Researcher: A lysine near the end of the target's chain stands out: a positive charge on a strand, in a site that also offers glutamates and several isoleucines. The target is ribonuclease VapC from the DPANN group, and the binder is an antibody Fv, numbered sequentially along each chain.

Target: MIYFDTNIFVYPHTGNDAVSGACIKLLEKAMSEEIKACTSIITWDEFQYALKKKFHDREKAVELSKDFLAMPNIIFLEANKEIIESAQKITEKYNIAPRDAIHAATAIINGIKEIISDDPDFDKITELKRIKI

Starting design: VH: QVHLQQSGAELMKPGASVKISCKATGYSLDDHAMEWVKQRPGHGLEWLGEILALINHTHYNEKFKGKATFTTDTSSNTAYMQLSSLTSEDSAVYYCSRLDTGKAFTYWGQGTSVTVSS VL: DIVMTQATPSIPVTPGESVSISCRSNKSVLGVDGESDLYWFLQRPGQSPRLLIFRASDRASGVPDRFSGSGSGTAFTLRISRVEAADVGIYFCLQDLELPLTFGAGTKLELK

Folding the sequences together gives this model.
Amino acid sequence: MIYFDTNIFVYPHTGNDAVSGACIKLLEKAMSEEIKACTSIITWDEFQYALKKKFHDREKAVELSKDFLAMPNIIFLEANKEIIESAQKITEKYNIAPRDAIHAATAIINGIKEIISDDPDFDKITELKRIKI
Amino acid sequence: QVHLQQSGAELMKPGASVKISCKATGYSLDDHAMEWVKQRPGHGLEWLGEILALINHTHYNEKFKGKATFTTDTSSNTAYMQLSSLTSEDSAVYYCSRLDTGKAFTYWGQGTSVTVSS
Amino acid sequence: DIVMTQATPSIPVTPGESVSISCRSNKSVLGVDGESDLYWFLQRPGQSPRLLIFRASDRASGVPDRFSGSGSGTAFTLRISRVEAADVGIYFCLQDLELPLTFGAGTKLELK
């Protein structure tokens, strides 16, 4: 099972380059169960915020968030106090932004070994293997 | 130099508990997950689980959940595994090993023999 | 769980021979990056396991080039050319793509 960073879901809507194309292919593979993919429930918050900022259109961002939540075969992992406490420890040790620390803690606590992300800050965390997009 | 030093052999009675230590030198336990592995003659190697000292989180192989308990003491840089309710099936050599991303189990302790007598 | 199968429990060998040890998984251990999360270990008598091969084909530091790994996905082979007496022991494959981490049952290499 592979953890998807928020930008894998965002880039298909905000870009038209090779990275956006790679994200579309990854999402297609995940939805078809060619690969097993998961993300955090907080990815919804980041996704909607990013699209609202891009389009300056709250209603469009809300509609796209419905499509995001309706994607088949994407596993949304819960956020709880244990994950937040772990994210705090990660932030203290690696000086990583809180949102990224929540993603890392969510993956680690759920036994996920791999994260797909273009954020090199995840390379600081020895329990995770970052796969570039 | 990375080194994992395990506690000595244990001769135990059925129903007892035993605690095995794994002292790490050359790195902080907070930097890597610690793996625990069981080896019985004729049964090969079995992964018992891992502990992530930084976040105080454990993953157990479901087969050994309730049998094995992992802890760490950061001040002594030592990992521990406790085995409870010992039976003859728990007679084995137990290893600690450090997880290295991309290379799995690069550093191993010397092993701790546990013998459960009748 | 991913089940790792080493179908051959023991291989008798004469020094100087080449030998192949097989490992199969019931599910692909191929990562999204195209690398297989497959490892080979040697355990000599009375010793801890030693990493030989990682990522199916990459030799660990200090491992002679007569050891080579191959395969992808679900089927893997460790080849030992010009077997030496020091190569005697049990060879294990391991997957670390997902929890629980799982080993093959081992293949014992022994002198004829």
């Amino acid at each position: 099972m592979i953890y998807f960073d928020t930008n894998i879901f965002v880039y298909p809507h905000t870009g038209n380059d090779a990275v956006s194309g790679a994200c579309i292919k990854l999402l297609e593979k995940a939805m078809s169960e060619e690969i097993k993919a998961c993300t955090s429930i907080i990815t919804w918050d980041e996704f909607q915020y990013a699209l609202k900022k891009k389009f300056h259109d709250r209603e469009k961002a809300v509609e796209l968030s419905k499509d995001f939540l309706a994607m088949p075969n994407i596993i949304f992992l819960e956020a709880n106090k244990e994950i937040i406490e772990s994210a705090q420890k990660i932030t203290e040790k690696y000086n990583i932004a809180p949102r990224d620390a929540i993603h890392a803690a969510t993956a680690i606590i759920n036994g996920i070994k791999e994260i797909i992300s273009d954020d090199p800050d995840f390379d600081k965390i020895t329990e995770l293997k970052r796969i570039k997009i | 130099q990375v080194h994992l030093q395990q506690s000595g052999a244990e001769l135990m009675k059925p129903g007892a508990s035993v605690k095995i230590s794994c002292k790490a030198t050359g790195y902080s336990l907070d930097d890597h997950a610690m793996e625990w592995v069981k080896q019985r003659p004729g049964h090969g190697l079995e992964w018992l689980g891992e502990i992530l000292a930084l976040i105080n989180h454990t993953h157990y192989n479901e087969k050994f959940k309730g049998k094995a308990t992992f802890t760490t003491d950061t001040s002594s840089n030592t990992a521990y595994m406790q085995l409870s309710s010992l039976t003859s099936e728990d007679s084995a050599v137990y290893y600690c090993s450090r997880l290295d991303t991309g290379k799995a189990f690069t550093y191993w302790g010397q092993g701790t023999s546990v013998t459960v007598s009748s | 769980d991913i089940v790792m199968t080493q179908a051959t429990p023991s291989i008798p060998v004469t020094p100087g021979e080449s030998v192949s040890i097989s490992c199969r998984s019931n599910k692909s251990v191929l990562g999204v990056d195209g690398e297989s999360d497959l490892y080979w270990f040697l355990q000599r008598p009375g010793q801890s396991p030693r990493l030989l091969i990682f990522r199916a084909s990459d030799r660990a530091s200090g491992v002679p080039d007569r050891f080579s790994g191959s395969g992808s996905g679900t089927a893997f082979t460790l080849r030992i050319s010009r077997v030496e007496a020091a190569d005697v022991g049990i060879y294990f494959c391991l997957q670390d793509l997902e929890l629980p981490l799982t080993f093959g049952a081992g293949t014992k290499l022994e002198l004829k």

Modeller: That lysine is the target's K129. Every structure and change in binding here is predicted, not measured.

Researcher: Heavy-chain I55, in CDR-H2, rests against the target's helical S86 and I90. What's the predicted effect of I55S?

Modeller: Negative. The variant has no reliable pose, but serine is probably too small and polar to cover that surface. The start remains the running best.

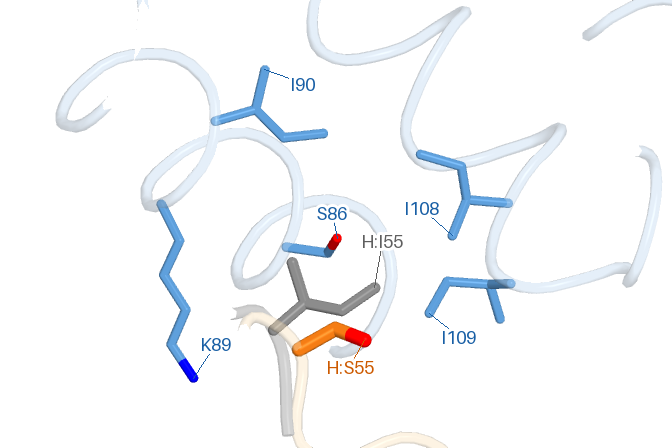
Heavy-chain I55S, with the old side chain gray, the new one orange, and target S86, K89, I90, I108 and I109 blue. Throughout, dashed lines are the polar contacts of just the one model drawn; the text goes by what most predictions agree on, which may be fewer bonds.

Researcher: Heavy-chain L54 leans on target K93, and light-chain L99, in CDR-L3, on target G111. Would you keep or drop heavy-chain L54W + light-chain L99V?

Modeller: Drop it; predicted binding suffers badly, and the pose becomes uncertain. Tryptophan may crowd the helix, or valine may fall short of the loop. Neither can be blamed alone.

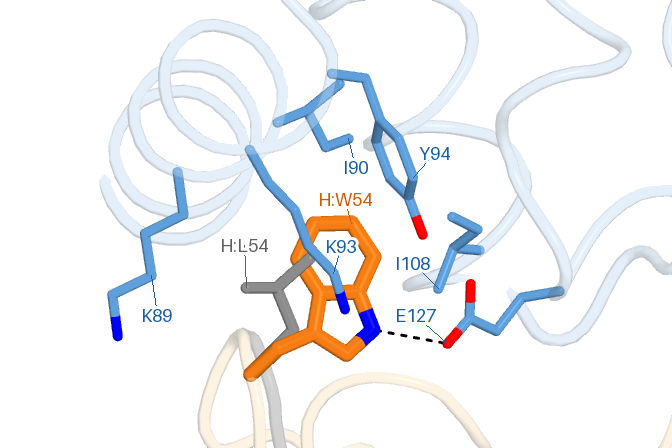
Heavy-chain L54W with target K89, I90, K93, Y94, I108 and E127.

Researcher: Should heavy-chain L54Q + light-chain E98P go into affinity maturation? The leucine again starts against target K93, while the glutamate only grazes target M1.

Modeller: No; the pair is predicted to undermine binding severely, with no dependable pose. Glutamine gives up a nonpolar surface and proline could distort CDR-L3, so either may be responsible.

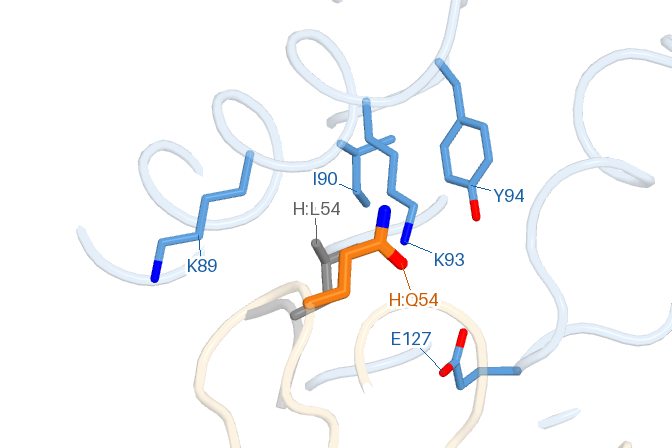
Heavy-chain L54Q with target K89, I90, K93, Y94 and E127.

Researcher: Say we put I55R into the heavy chain, replacing the isoleucine on target S86 and I90. Gain, loss, or no real change?

Modeller: A large predicted loss. No pose is trustworthy, but a positive charge likely suits a patch of isoleucines poorly, especially with target K89 nearby.

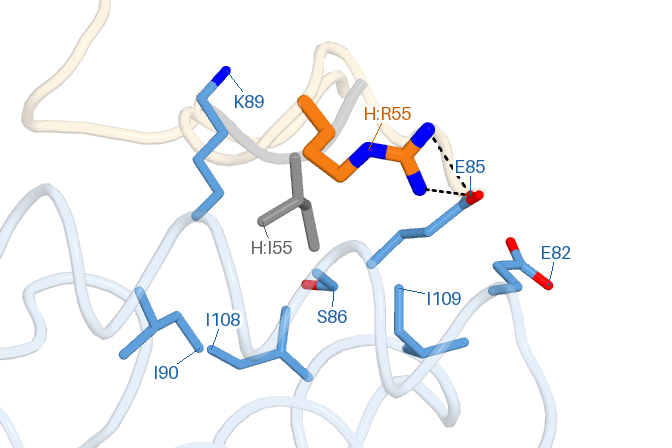
Heavy-chain I55R with target E82, E85, S86, K89, I90, I108 and I109.

Researcher: Light-chain D33, in CDR-L1, forms a salt bridge with target K129 and touches I131, but lies near the like-charged E114. Is D33T worse than the running best?

Modeller: Yes, it is predicted to be worse, and it finds no convincing pose. I infer that the salt bridge is worth more than relief from the repulsion.

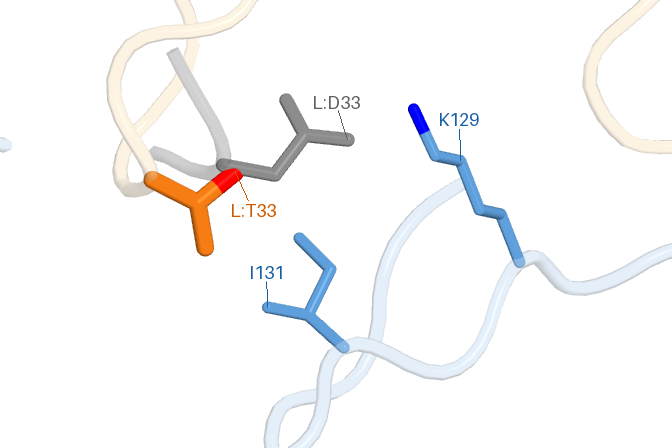
Light-chain D33T with target K129 and I131.

Researcher: Heavy-chain I55F replaces that same isoleucine on target S86 and I90. True or false: it binds less tightly than the running best.

Modeller: False; it is predicted to bind more tightly and becomes the running best. The ring keeps both contacts and reaches target I108, I109 and E127. Heavy-chain D30 and L54 gain backbone hydrogen bonds with target K93 and K89, respectively, while heavy-chain L52 loses target E127 and heavy-chain H59 loses its bond to target I108. A large nonpolar group seems to fill this space as serine and arginine cannot.

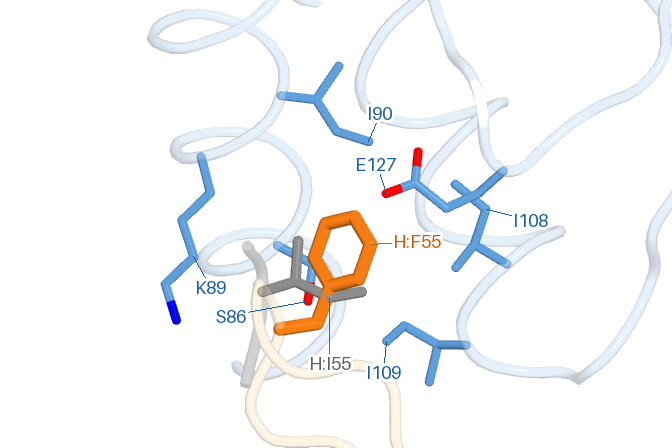
Heavy-chain I55F with target S86, K89, I90, I108, I109 and E127.

Researcher: Heavy-chain L54 now has that backbone bond to target K89 and still lies against K93. What's the effect of L54K?

Modeller: Strongly negative in the prediction, with no settled pose. A lysine between target lysines is probably repelled. This mutation stands alone, so it does show that the position is sensitive.

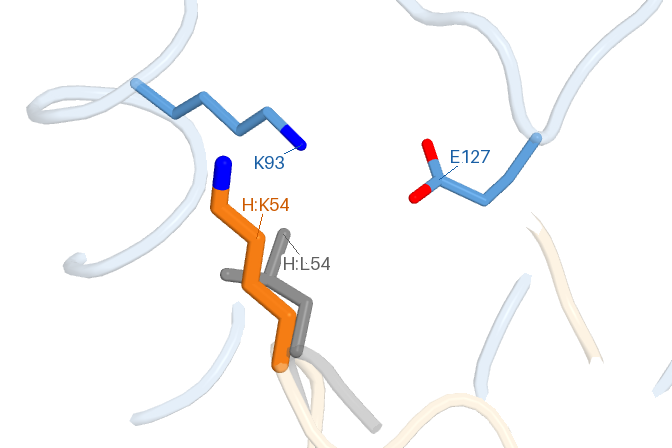
Heavy-chain L54K, laid onto the earlier design's pose, with target K93 and E127.

Researcher: Light-chain D37, in CDR-L1, sits close to another acid, target E114. Keep or drop D37E?

Modeller: Either way; predicted binding hardly shifts, so the running best stands. The longer side chain forms a salt bridge with target K129 but stays near E114, and light-chain R55 comes near target K129. Attraction and repulsion may cancel.

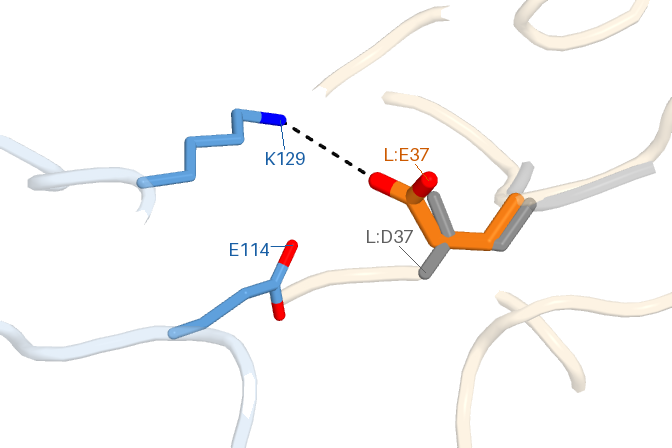
Light-chain D37E with target E114 and K129.

Researcher: Should heavy-chain D30T + L99I go into maturation? D30, in CDR-H1, has a backbone bond with target K93, and L99, in CDR-H3, just brushes target K113.

Modeller: Optional; predicted binding seems unaffected, and neither is carried forward. Threonine keeps the bond, while isoleucine makes no lasting contact. Heavy-chain T101 leaves target T126 and K129 for K113, which light-chain L99 also touches, and light-chain D37 pairs with target K129. These exchanges apparently balance.

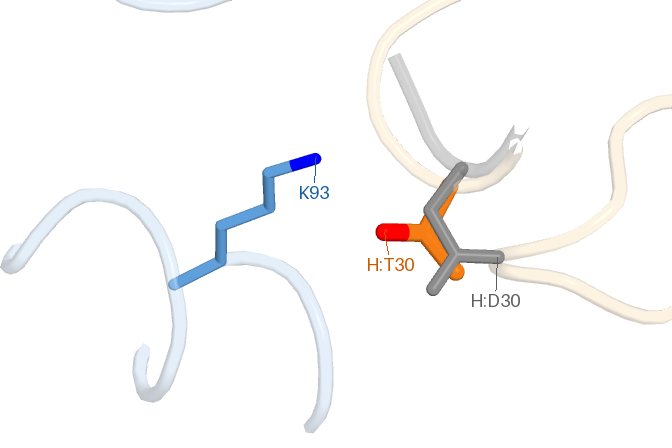
Heavy-chain D30T with target K93.

Researcher: Heavy-chain H59, in CDR-H2, hydrogen-bonds to the backbone of target I109. Gain, loss, or no real change with H59G?

Modeller: A predicted loss. Glycine has no side chain to make that bond and may loosen the loop. Heavy-chain L99 settles against target K113, apparently without compensating.

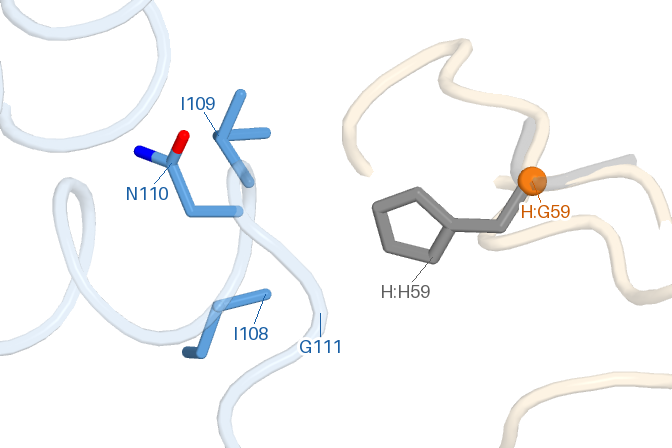
Heavy-chain H59G with target I108, I109, N110 and G111.

Researcher: Light-chain G31, in CDR-L1, makes no consistent contact with the target. Is G31S worse than the running best?

Modeller: No, it is predicted to be better, and it becomes the running best. Serine hydrogen-bonds to target E114. Its small hydroxyl likely gives that acid a partner without crowding the loop.

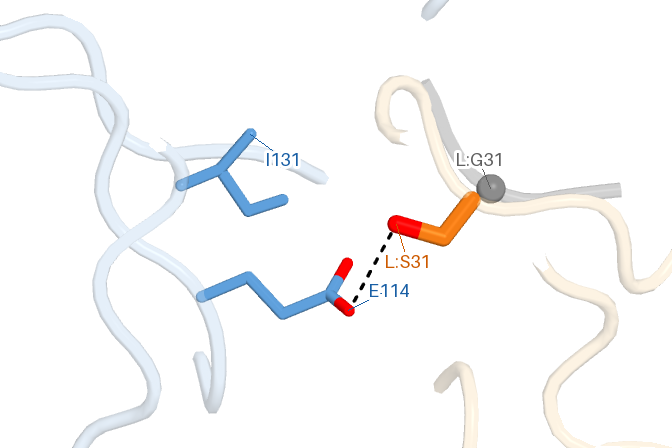
Light-chain G31S with target E114 and I131.

Researcher: Heavy-chain H57, in CDR-H2, hydrogen-bonds to target E82 and the I109 backbone, and also packs against I109. True or false: H57I binds less tightly.

Modeller: True, according to the prediction. Isoleucine keeps the packing but loses the hydrogen bonds, and heavy-chain F55 adds a contact with target K89. Histidine's polar ring seems to supply something that nonpolar bulk cannot.

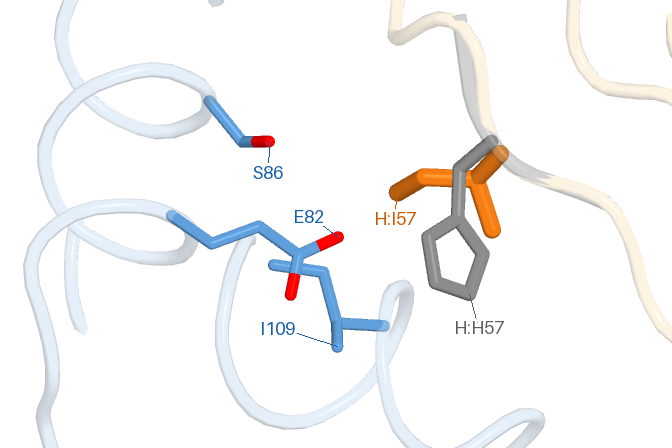
Heavy-chain H57I with target E82, S86 and I109.

Researcher: What's the effect of heavy-chain D30T alone, where the aspartate has its backbone bond with target K93?

Modeller: Neutral in the prediction, so the running best keeps D30. The bond survives, presumably because a backbone interaction depends little on which side chain is present.

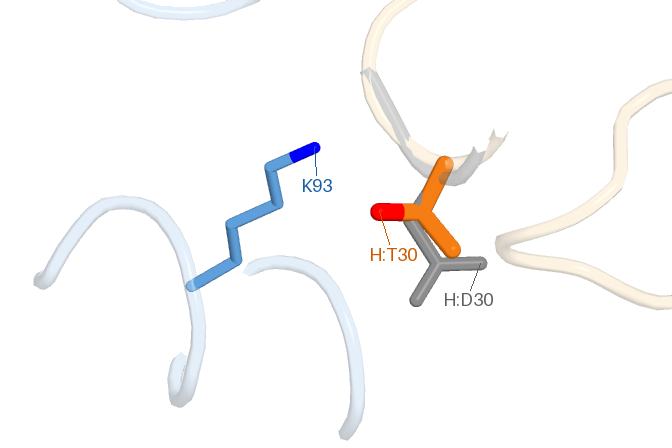
Heavy-chain D30T with target K93.

Researcher: Light-chain V32, in CDR-L1, nestles among target I2, I35, I116 and I131, and light-chain D37 still neighbours target E114. Keep or drop V32L + D37E?

Modeller: Keep it; predicted binding improves, and both mutations join the running best. Leucine touches target I2, I35 and I131, though no longer I116. Glutamate remains near target E114 but forms a salt bridge with K129, to which light-chain S31 now also bonds. Target K113 switches its salt bridge from heavy-chain E50 to light-chain D96. D37E alone was neutral before G31S, and V32L is never tried alone, so the credit goes to the pair. Together they may seat the loop better.

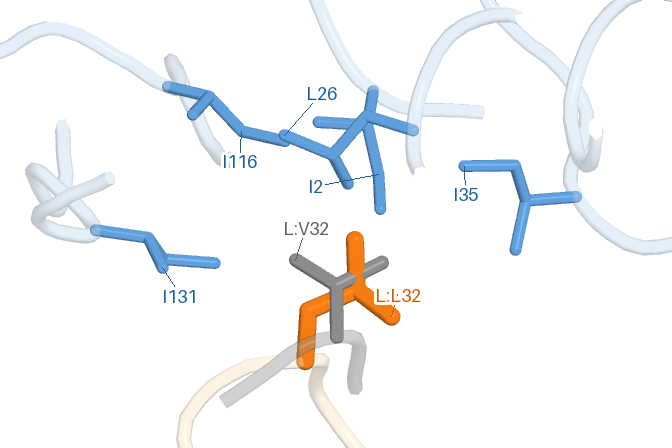
Light-chain V32L with target I2, L26, I35, I116 and I131.

Researcher: Heavy-chain L52, in CDR-H2, now makes only glancing contact with target I108. Should L52I go into maturation?

Modeller: Optional; predicted binding is about the same, so leucine stays. Isoleucine packs against target I108 and E127, but heavy-chain F55 trades target E127 for A105, and heavy-chain T101 moves its hydrogen bond from target T126 to K113. Contacts seem mostly to be redistributed.

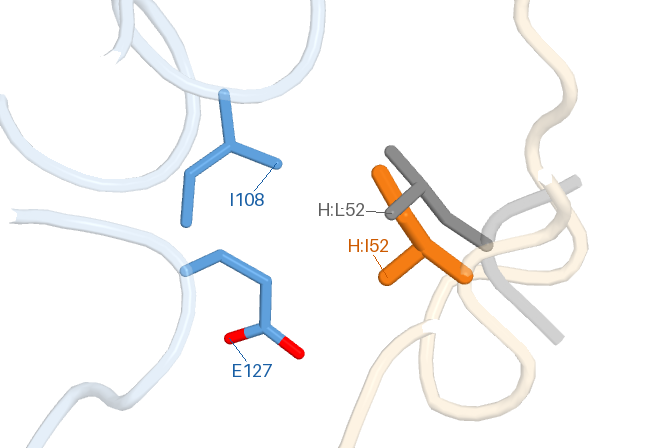
Heavy-chain L52I with target I108 and E127.

Researcher: Light-chain S31 hydrogen-bonds to target E114 and K129. Say we introduce S31P: gain, loss, or no real change?

Modeller: A predicted loss, so serine stays. Proline makes neither bond and scarcely reaches target E114. Light-chain L32 picks up target L26 and I116, while heavy-chain L54 stops packing against target K89. The missing hydroxyl and a stiffer backbone probably outweigh the added packing.

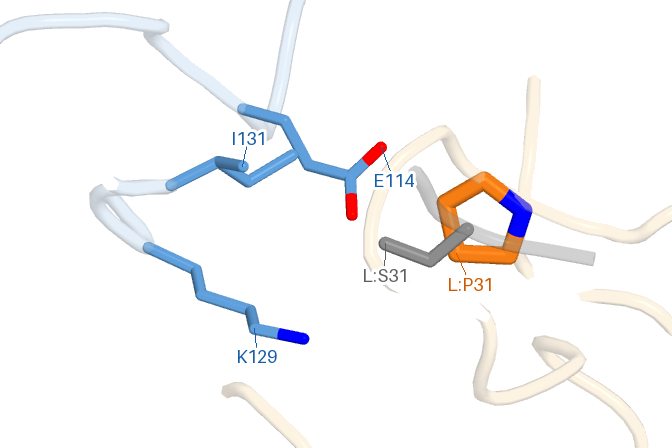
Light-chain S31P with target E114, K129 and I131.

Researcher: Is light-chain S31N worse than the running best, with its serine bonded to target E114 and K129?

Modeller: Yes, it is predicted to be far worse. Asparagine keeps the bond to target E114 but not K129. That lysine also loses light-chain E37, pairing with light-chain E35 instead. Light-chain L32 gains target I116, and heavy-chain L54 loses its packing on target K89. The larger amide may disturb a network that serine fits, though the contacts don't explain why it fares worse than proline.

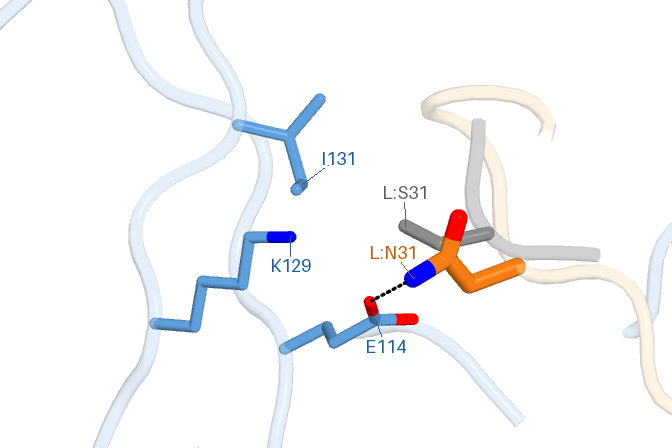
Light-chain S31N with target E114, K129 and I131.

Researcher: Which design comes out best overall?

Modeller: The one with heavy-chain I55F and light-chain G31S + V32L + D37E. It is predicted to bind far better than the start, although confidence in its interface is only moderate.

Final design: VH: QVHLQQSGAELMKPGASVKISCKATGYSLDDHAMEWVKQRPGHGLEWLGEILALFNHTHYNEKFKGKATFTTDTSSNTAYMQLSSLTSEDSAVYYCSRLDTGKAFTYWGQGTSVTVSS VL: DIVMTQATPSIPVTPGESVSISCRSNKSVLSLDGESELYWFLQRPGQSPRLLIFRASDRASGVPDRFSGSGSGTAFTLRISRVEAADVGIYFCLQDLELPLTFGAGTKLELK

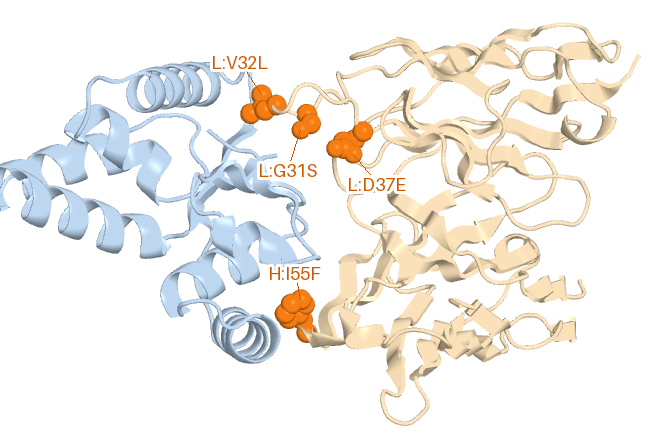
The final complex, with the target pale blue, the binder pale orange, and side chains that differ from the start as orange spheres.

Researcher: So what does this target want from a binder?

Modeller: On the target's helices, the predictions favor phenylalanine at heavy-chain 55, covering target S86, I90, I108 and I109. They favor keeping leucine at heavy-chain 54, against target K89 and K93, and histidines at heavy-chain 57 and 59 for hydrogen bonds to the target's backbone and, from H57, to E82. Heavy-chain 30 and 52 tolerate the substitutions tried.

On the strands, they favor a small hydroxyl at light-chain 31, between target E114 and K129, and an acid at light-chain 33 to pair with that lysine. Leucine at light-chain 32, among the target's isoleucines, is favored together with glutamate at light-chain 37.

They argue against positive charge at heavy-chain 54 or 55, serine at heavy-chain 55, proline or asparagine at light-chain 31, and giving up either histidine or the light-chain D33 salt bridge.